The target was shikimate kinase from Pseudomonadota.

Target sequence: MEHSDNIFLVGMMGAGKTTVGRQLARRLHKRFVDCDHEIEARTGVSIPTIFEIEGEAGFRRREAATIEALAQESGLVLATGGGAVLDPASRAHLKSGGWVVYLDVPPDVLWARTRGDRNRPLLQVADPRARVRELHGLRDPLYREVADYIAESGQGSPLSIVRKLEREYLNRCAA

Starting binder sequence: SVEGLSPEDRARLARLVVRFNELSKIVFRLARSGKDPAAFRRYKRMAIRTHLQIIDIFPDYVEKFKETMDEIQALQ

Here is the predicted structure of the unmutated complex.
Amino acid sequence: MEHSDNIFLVGMMGAGKTTVGRQLARRLHKRFVDCDHEIEARTGVSIPTIFEIEGEAGFRRREAATIEALAQESGLVLATGGGAVLDPASRAHLKSGGWVVYLDVPPDVLWARTRGDRNRPLLQVADPRARVRELHGLRDPLYREVADYIAESGQGSPLSIVRKLEREYLNRCAA
Amino acid sequence: SVEGLSPEDRARLARLVVRFNELSKIVFRLARSGKDPAAFRRYKRMAIRTHLQIIDIFPDYVEKFKETMDEIQALQ
Repeated sequence: MEHSDNIFLVGMMGAGKTTVGRQLARRLHKRFVDCDHEIEARTGVSIPTIFEIEGEAGFRRREAATIEALAQESGLVLATGGGAVLDPASRAHLKSGGWVVYLDVPPDVLWARTRGDRNRPLLQVADPRARVRELHGLRDPLYREVADYIAESGQGSPLSIVRKLEREYLNRCAA
Repeated sequence: SVEGLSPEDRARLARLVVRFNELSKIVFRLARSGKDPAAFRRYKRMAIRTHLQIIDIFPDYVEKFKETMDEIQALQ
């Protein structure tokens, strides 16, 4: 109960949550989990197909259930999906279940990183760049609300961010 | 195990498994023939939806049907 030693990464698609999360987990000897991959593992169905069959609402339900289950574990670094913070119960589980880190990346950098990825249903629209800005505007306040720590991570190397987060986490544990 | 489910959930699970197996057969036949793409897409969606309903009742069955689901999702 007291020892939630989990680290939860929140932020937009393209923020580097998987890359940063995997490296951070290795350095801290934790298990890395990508929430989207966990949803696919738990259902046996790809994210795009879940959207097709059950819509965004169905996907969000499965996402919320997955986060609830994972937040009860220990020793995780969890990369959450970009829309996970939309669900208030999920925000509560993340806040109570570990140290929440927002990887804050400018929208134009996010767009550059995601523009070739056809496996992101929310970007399969006429103007994906505008969609990225729109989603960022809606979600940024929620990321800031849930976060214990905000890492500005659009311009530095992934390694520099990982080292910073490792230091910040260990300083938190020593306090 | 399924024995930890309520009698109602066990009965519903059994019916969904029968339905999923029948839908999967139809999907594979339509894929082999290639003659009715609209029916293929419709039955594929039905099979995947039924699988998701099974997982809602008994998550452990994701492993039981993993090979079949991988095959179904690989069909165009």

Every structure and binding outcome here was computed; none came from an experiment.

## Mutant 1

The changes I55Y, D56Q and Q73I made predicted binding far weaker than in the starting design, the first incumbent. On the binder's second helix, I55 had grazed target R42 and T43, and D56 had formed salt bridges with target R61 and R62. From the third helix, Q73 had hydrogen-bonded to the target backbone at G44 and S46. The mutant had no reliable pose. Losing the charge or the amide could have mattered, as could the added bulk.

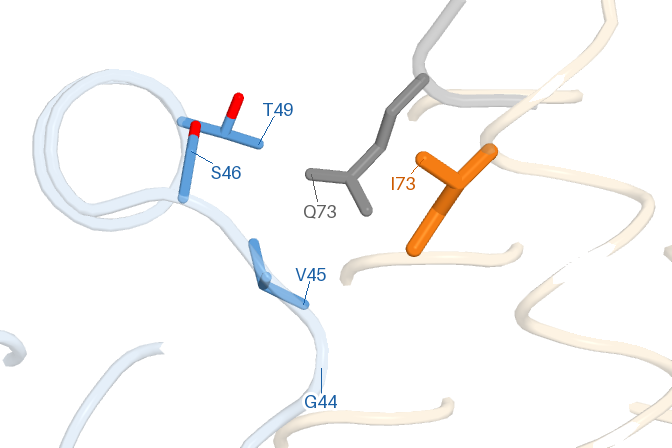
Binder Q73I beside target G44, V45, S46 and T49, with the old side chain gray, the new one orange and target residues blue. In every panel, a dashed line is a polar contact in that particular model; the description keeps to bonds found in a majority of the models.

## Mutant 2

With H51M, D56E and M69H, predicted binding fell far below the incumbent's. Binder H51 had hydrogen-bonded to the backbone of target T43, a role methionine cannot fill. Glutamate kept the charge of binder D56 but lengthened its reach, and binder M69 had only brushed target G44 and V45. No dependable complex emerged to show which change was responsible.

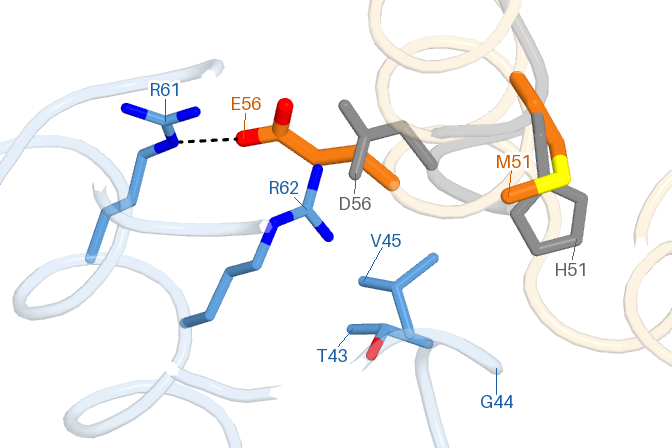
Binder D56E and H51M with target T43, G44, V45, R61 and R62.

## Mutant 3

S6P left predicted binding essentially unchanged. Neither residue at this binder loop position made lasting contact with the target, and the change was not carried forward.

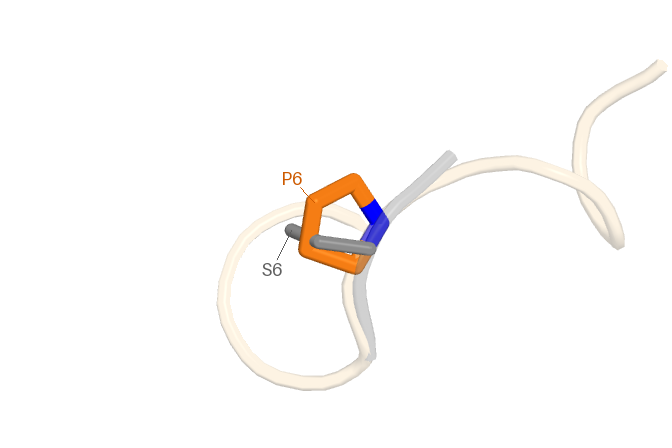
Binder S6P, with no target residue near enough to draw.

## Mutant 4

Combining R49E, H51N and Q73V gave much weaker predicted binding. Binder E49 still lay against target I53 but lacked the arginine's hydrogen bond to its backbone. Binder N51 and V73 also lost their predecessors' backbone bonds, merely skimming target T43 and V45, respectively, while binder I48 and L52 came away from V45. Binder R45 gained a bond to the backbone of target E52, and binder I55 settled against target T43, but these apparently could not compensate.

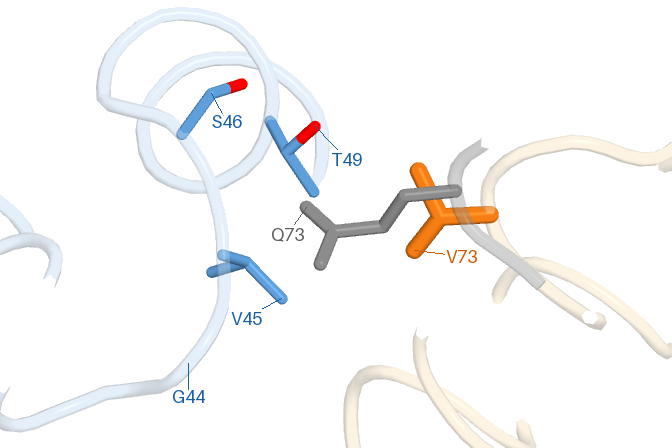
Binder Q73V with target G44, V45, S46 and T49.

## Mutant 5

L52K alone weakened predicted binding drastically. The leucine, on the binder's second helix, had nestled among target T43, V45, E54 and R62. Despite the charged ends of the last two, this site probably offered mostly carbon surface, where burying lysine's charge would be costly. The mutant could not be placed with confidence, so that remained an inference.

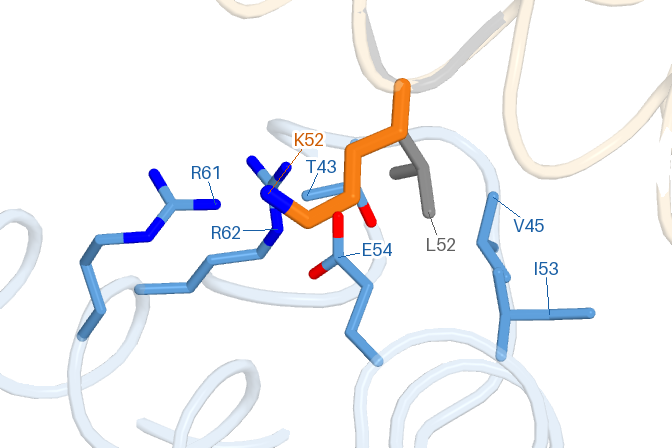
Binder L52K laid onto the incumbent's pose, with target T43, V45, I53, E54, R61 and R62.

## Mutant 6

Predicted binding was weaker with V62I. On the binder's third helix, valine had rested on target T43; isoleucine spread onto R42 and G44 as well, while binder D56 lost its salt bridge to target R61. Broader contact was no advantage here, perhaps because the extra carbon disturbed how the helices sat against the target.

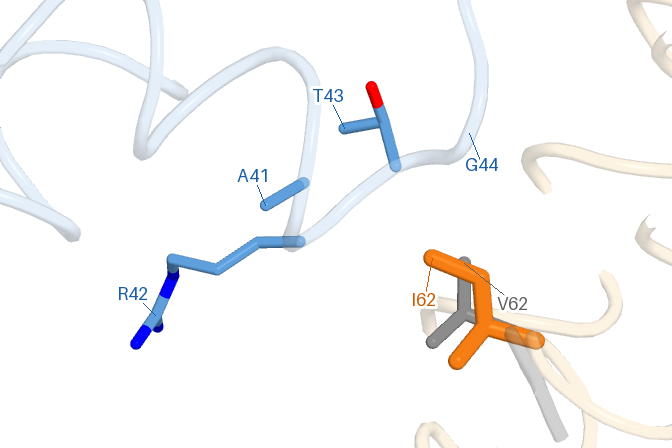
Binder V62I with target A41, R42, T43 and G44.

## Mutant 7

H51S, D56E and Q73M together left predicted binding far weaker. Serine was probably too short to reach the target T43 backbone as binder H51 had, and methionine had no amide to replace the bonds from binder Q73 to target G44 and S46. Glutamate again lengthened the acid facing the target's arginines. Without a trustworthy pose, these effects could not be separated.

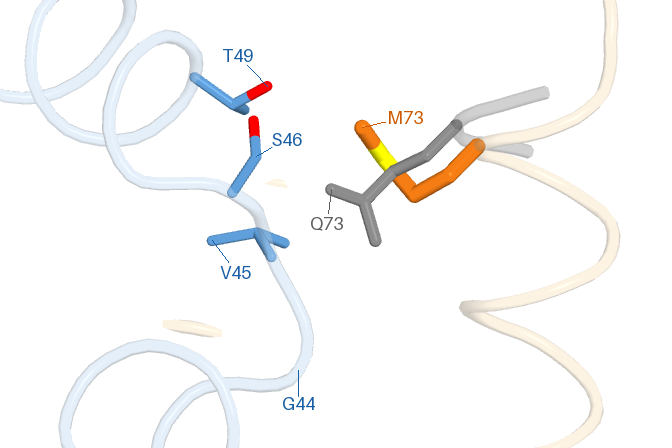
Binder Q73M with target G44, V45, S46 and T49.

## Mutant 8

The mutant carrying R45M, H51Y and L52K was predicted to bind much more weakly. Binder R45 had leaned on target I53, and tyrosine put a larger ring where binder H51 had met the target T43 backbone. No convincing pose was found. Since L52K had done as much by itself, the result said little about the other two changes.

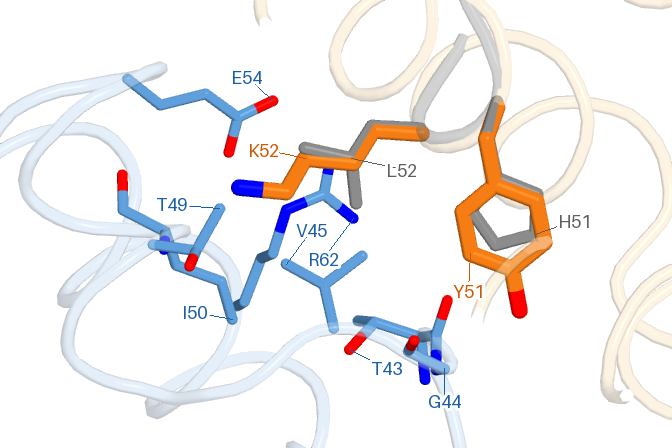
Binder L52K and H51Y laid onto the incumbent's pose, with target T43, G44, V45, T49, I50, E54 and R62.

## Mutant 9

V62Y reduced predicted binding sharply. The binder's tyrosine gave up valine's packing on target T43 and only glanced off A41 and R42. Taken with V62I, this suggested limited room: a slightly larger side chain carried a cost, and an aromatic ring a much greater one.

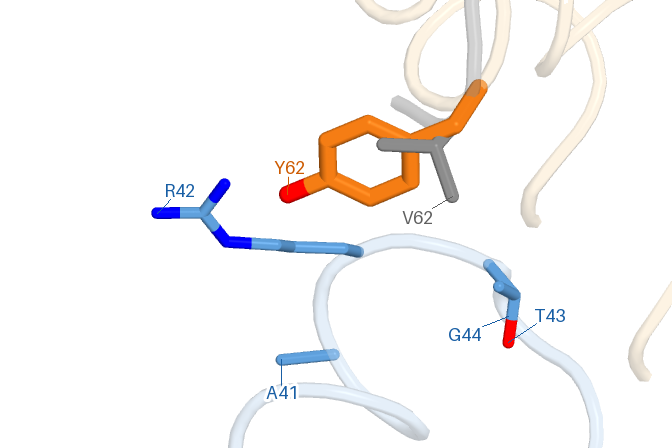
Binder V62Y with target A41, R42, T43 and G44.

## Mutant 10

For I48W, L52N and Q73H, predicted binding was much weaker. Binder I48 had covered target V45 and T49, a turn away from binder L52. Tryptophan may have crowded that patch, asparagine made the leucine's position polar, and histidine altered the group that had bonded to the target's G44 and S46 backbone. The pose was too uncertain to single out a cause.

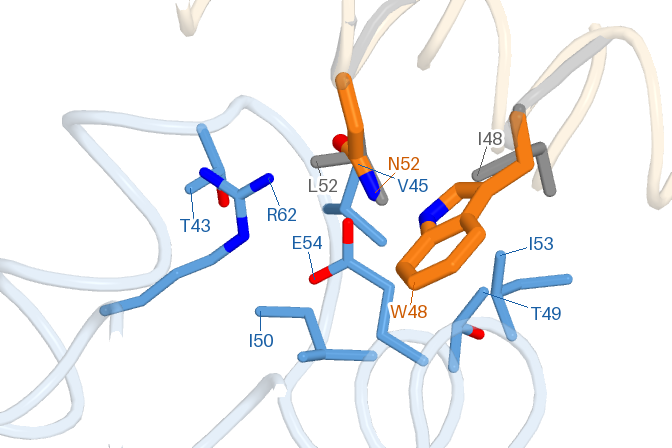
Binder L52N and I48W laid onto the incumbent's pose, with target T43, V45, T49, I50, I53, E54 and R62.

## Mutant 11

A large drop in predicted binding followed L52V. The binder's valine no longer packed on target T43 and scarcely reached V45, E54 and R62. Binder D56 lost its salt bridge to target R61, although binder R45 gained one to target E52. Read alongside L52K, this suggested that the site needed both leucine's nonpolar character and its length.

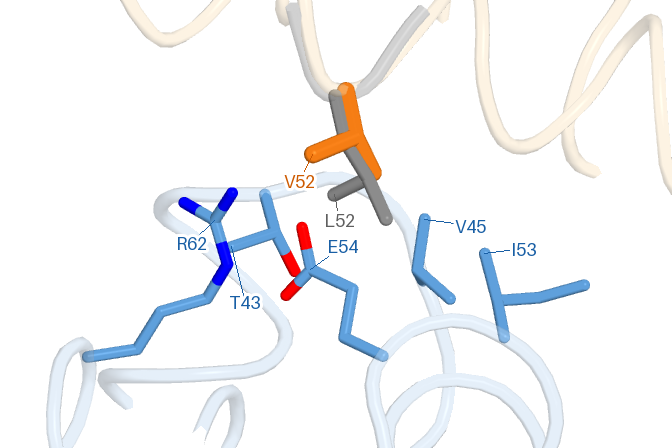
Binder L52V with target T43, V45, I53, E54 and R62.

## Mutant 12

H51Q weakened predicted binding. The binder's glutamine preserved the hydrogen bond to the target T43 backbone, and the mutant even added a salt bridge from binder R45 to target E52 and packing of binder L52 on target I53. The contacts therefore did not explain the loss. Histidine's rigid ring may have presented the donor better than a flexible amide did.

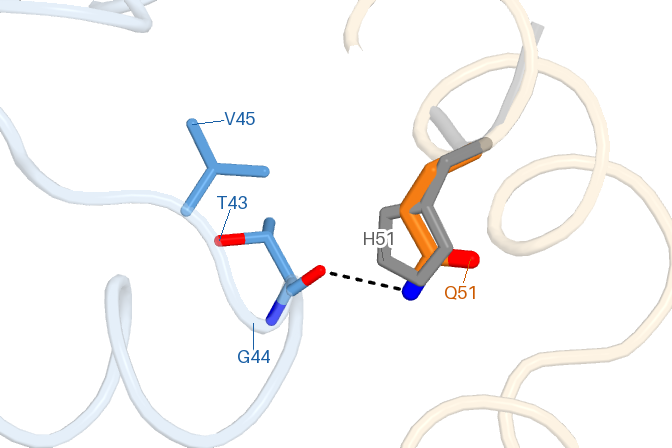
Binder H51Q with target T43, G44 and V45.

## Mutant 13

R45Y, D56Y and Q73E produced far weaker predicted binding. Binder Y45 stayed on target I53 and added a hydrogen bond to its backbone, but binder Y56 surrendered the aspartate's salt bridges and only brushed target R62. Binder E73 lay against target V45 and kept the backbone bond to S46, losing that to G44. Binder L52 gained packing on target I53 and a bond from its own backbone to target R62. The lost charge pairing was a plausible cause, though it was not isolated.

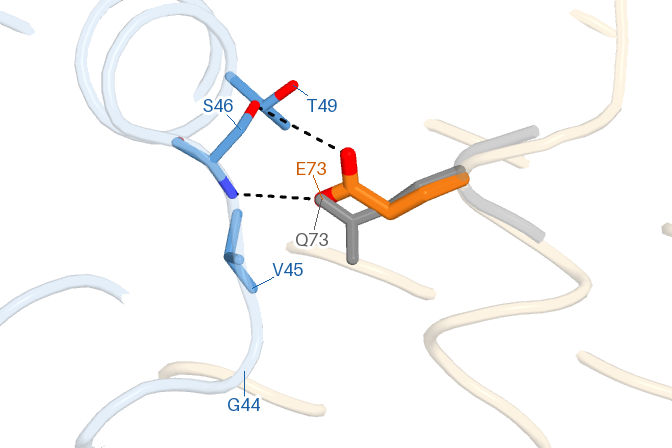
Binder Q73E with target G44, V45, S46 and T49.

## Mutant 14

E71R made no appreciable difference to predicted binding. Neither side chain engaged the target steadily from this spot on the binder's third helix, which probably explained why a charge reversal was tolerated. The incumbent stayed.

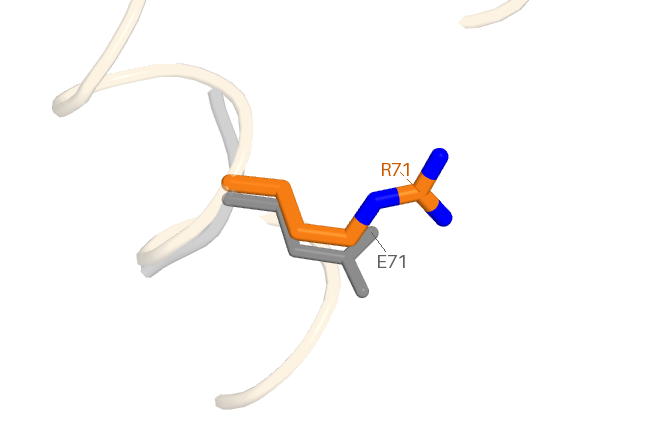
Binder E71R, with no target residue within drawing range.

## Mutant 15

F58D strengthened predicted binding, and this mutant became the incumbent. The position lay in the loop between the binder's second and third helices, and neither residue held a contact with the target. Nearby, however, binder L52 now packed on target I53 and binder I55 on target T43. The effect was presumably indirect, perhaps because aspartate suited the turn and helped position the helices.

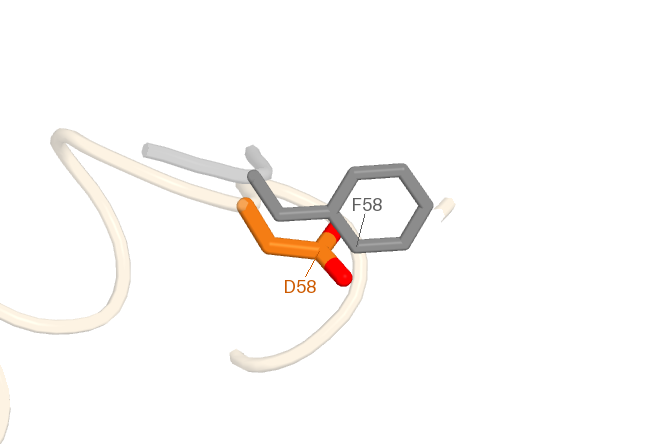
Binder F58D, with no target residue close enough to show.

## Mutant 16

Adding N21K, K25P and M69I made predicted binding stronger than with F58D alone, and all three were carried into the new incumbent. Positions 21 and 25, on the binder's first helix, had no persistent target contact before or after. Binder I69 brushed target G44 and V45 just as methionine had, and binder L52 lost its packing on target I53. These contacts did not account for the gain, and no single change could be credited.

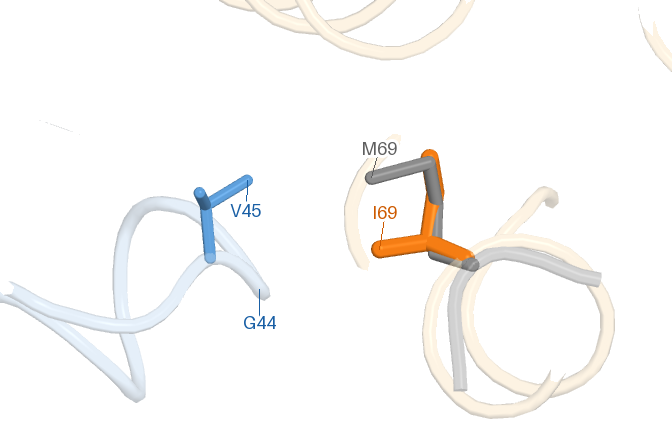
Binder M69I with target G44 and V45.

## Mutant 17

Against this incumbent, R45E was predicted to bind far more weakly. Binder R45 had by now paired with target E52 while resting on I53. Glutamate kept the packing but lost the salt bridge, and binder V62 came away from target R42. Putting an acid near the target's own glutamate probably turned attraction into repulsion.

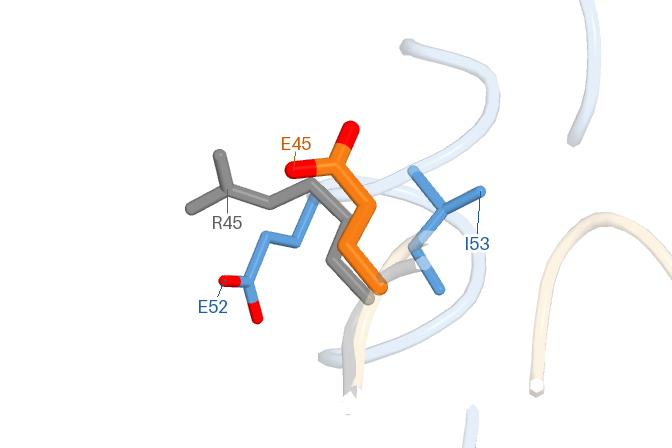
Binder R45E with target E52 and I53.

## Mutant 18

With R49F, H51N and L52D, predicted binding was far weaker than the incumbent's. Phenylalanine could not supply the hydrogen bond from binder R49 to the target I53 backbone, and asparagine offered less reach than binder H51 toward target T43. Aspartate put a short, charged side chain in the leucine's place, near target E54. No reliable pose resulted, consistent with the other replacements of binder L52, though any of the three could have contributed.

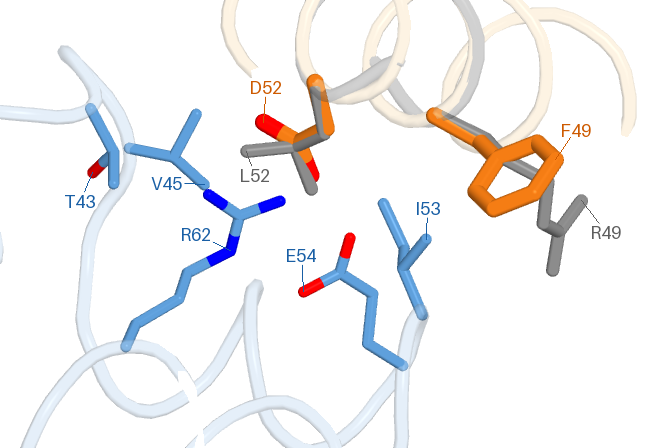
Binder L52D and R49F laid onto the incumbent's pose, with target T43, V45, I53, E54 and R62.

## The resulting design

The best design was mutant 16, carrying N21K, K25P, F58D and M69I. Its predicted binding was far stronger than the starting design's, and its interface was modelled with confidence.

Final binder sequence: SVEGLSPEDRARLARLVVRFKELSPIVFRLARSGKDPAAFRRYKRMAIRTHLQIIDIDPDYVEKFKETIDEIQALQ

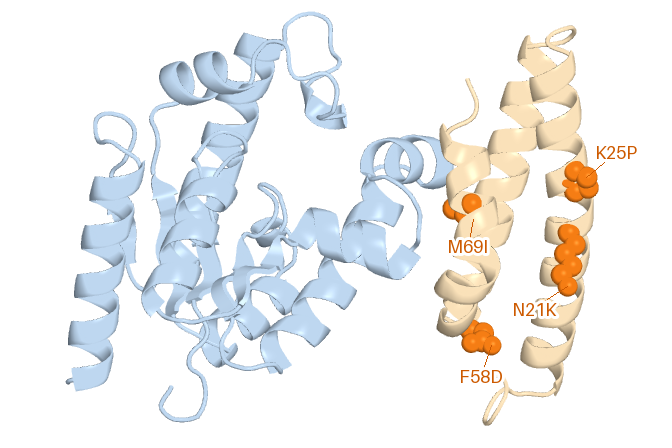
The whole final complex, with the target pale blue, the binder pale orange and side chains that differ from the start as orange spheres.

## What the target wanted

The predictions favored a binder that laid compact nonpolar side chains around target T43, V45 and I53 and offered hydrogen bonds to the nearby backbone. Single changes gave the firmest evidence. Binder position 52 favored leucine over a shorter or charged residue, and position 62 favored valine, against target R42 and T43, over anything larger that was tried. Position 51 preferred histidine to glutamine for bonding to the target T43 backbone. At position 45, arginine paired with target E52 and covered I53, and an acid was strongly disfavored.

Other binder contacts were altered only in combination, so the case for keeping them was less direct. I48 packed on target V45, T49 and I53, and I55 on target T43. R49 bonded to the target backbone at I53, and Q73 to that at G44 and S46. D56 paired with target R62, though it also ended up near the like charge of target E54.

Overall, the predictions favored keeping these side chains and avoiding charge or lost reach at binder position 52, bulk at 62 and negative charge at 45. The gains in predicted binding came from changes at the edge of the interface or away from it, which left the main contact residues in place.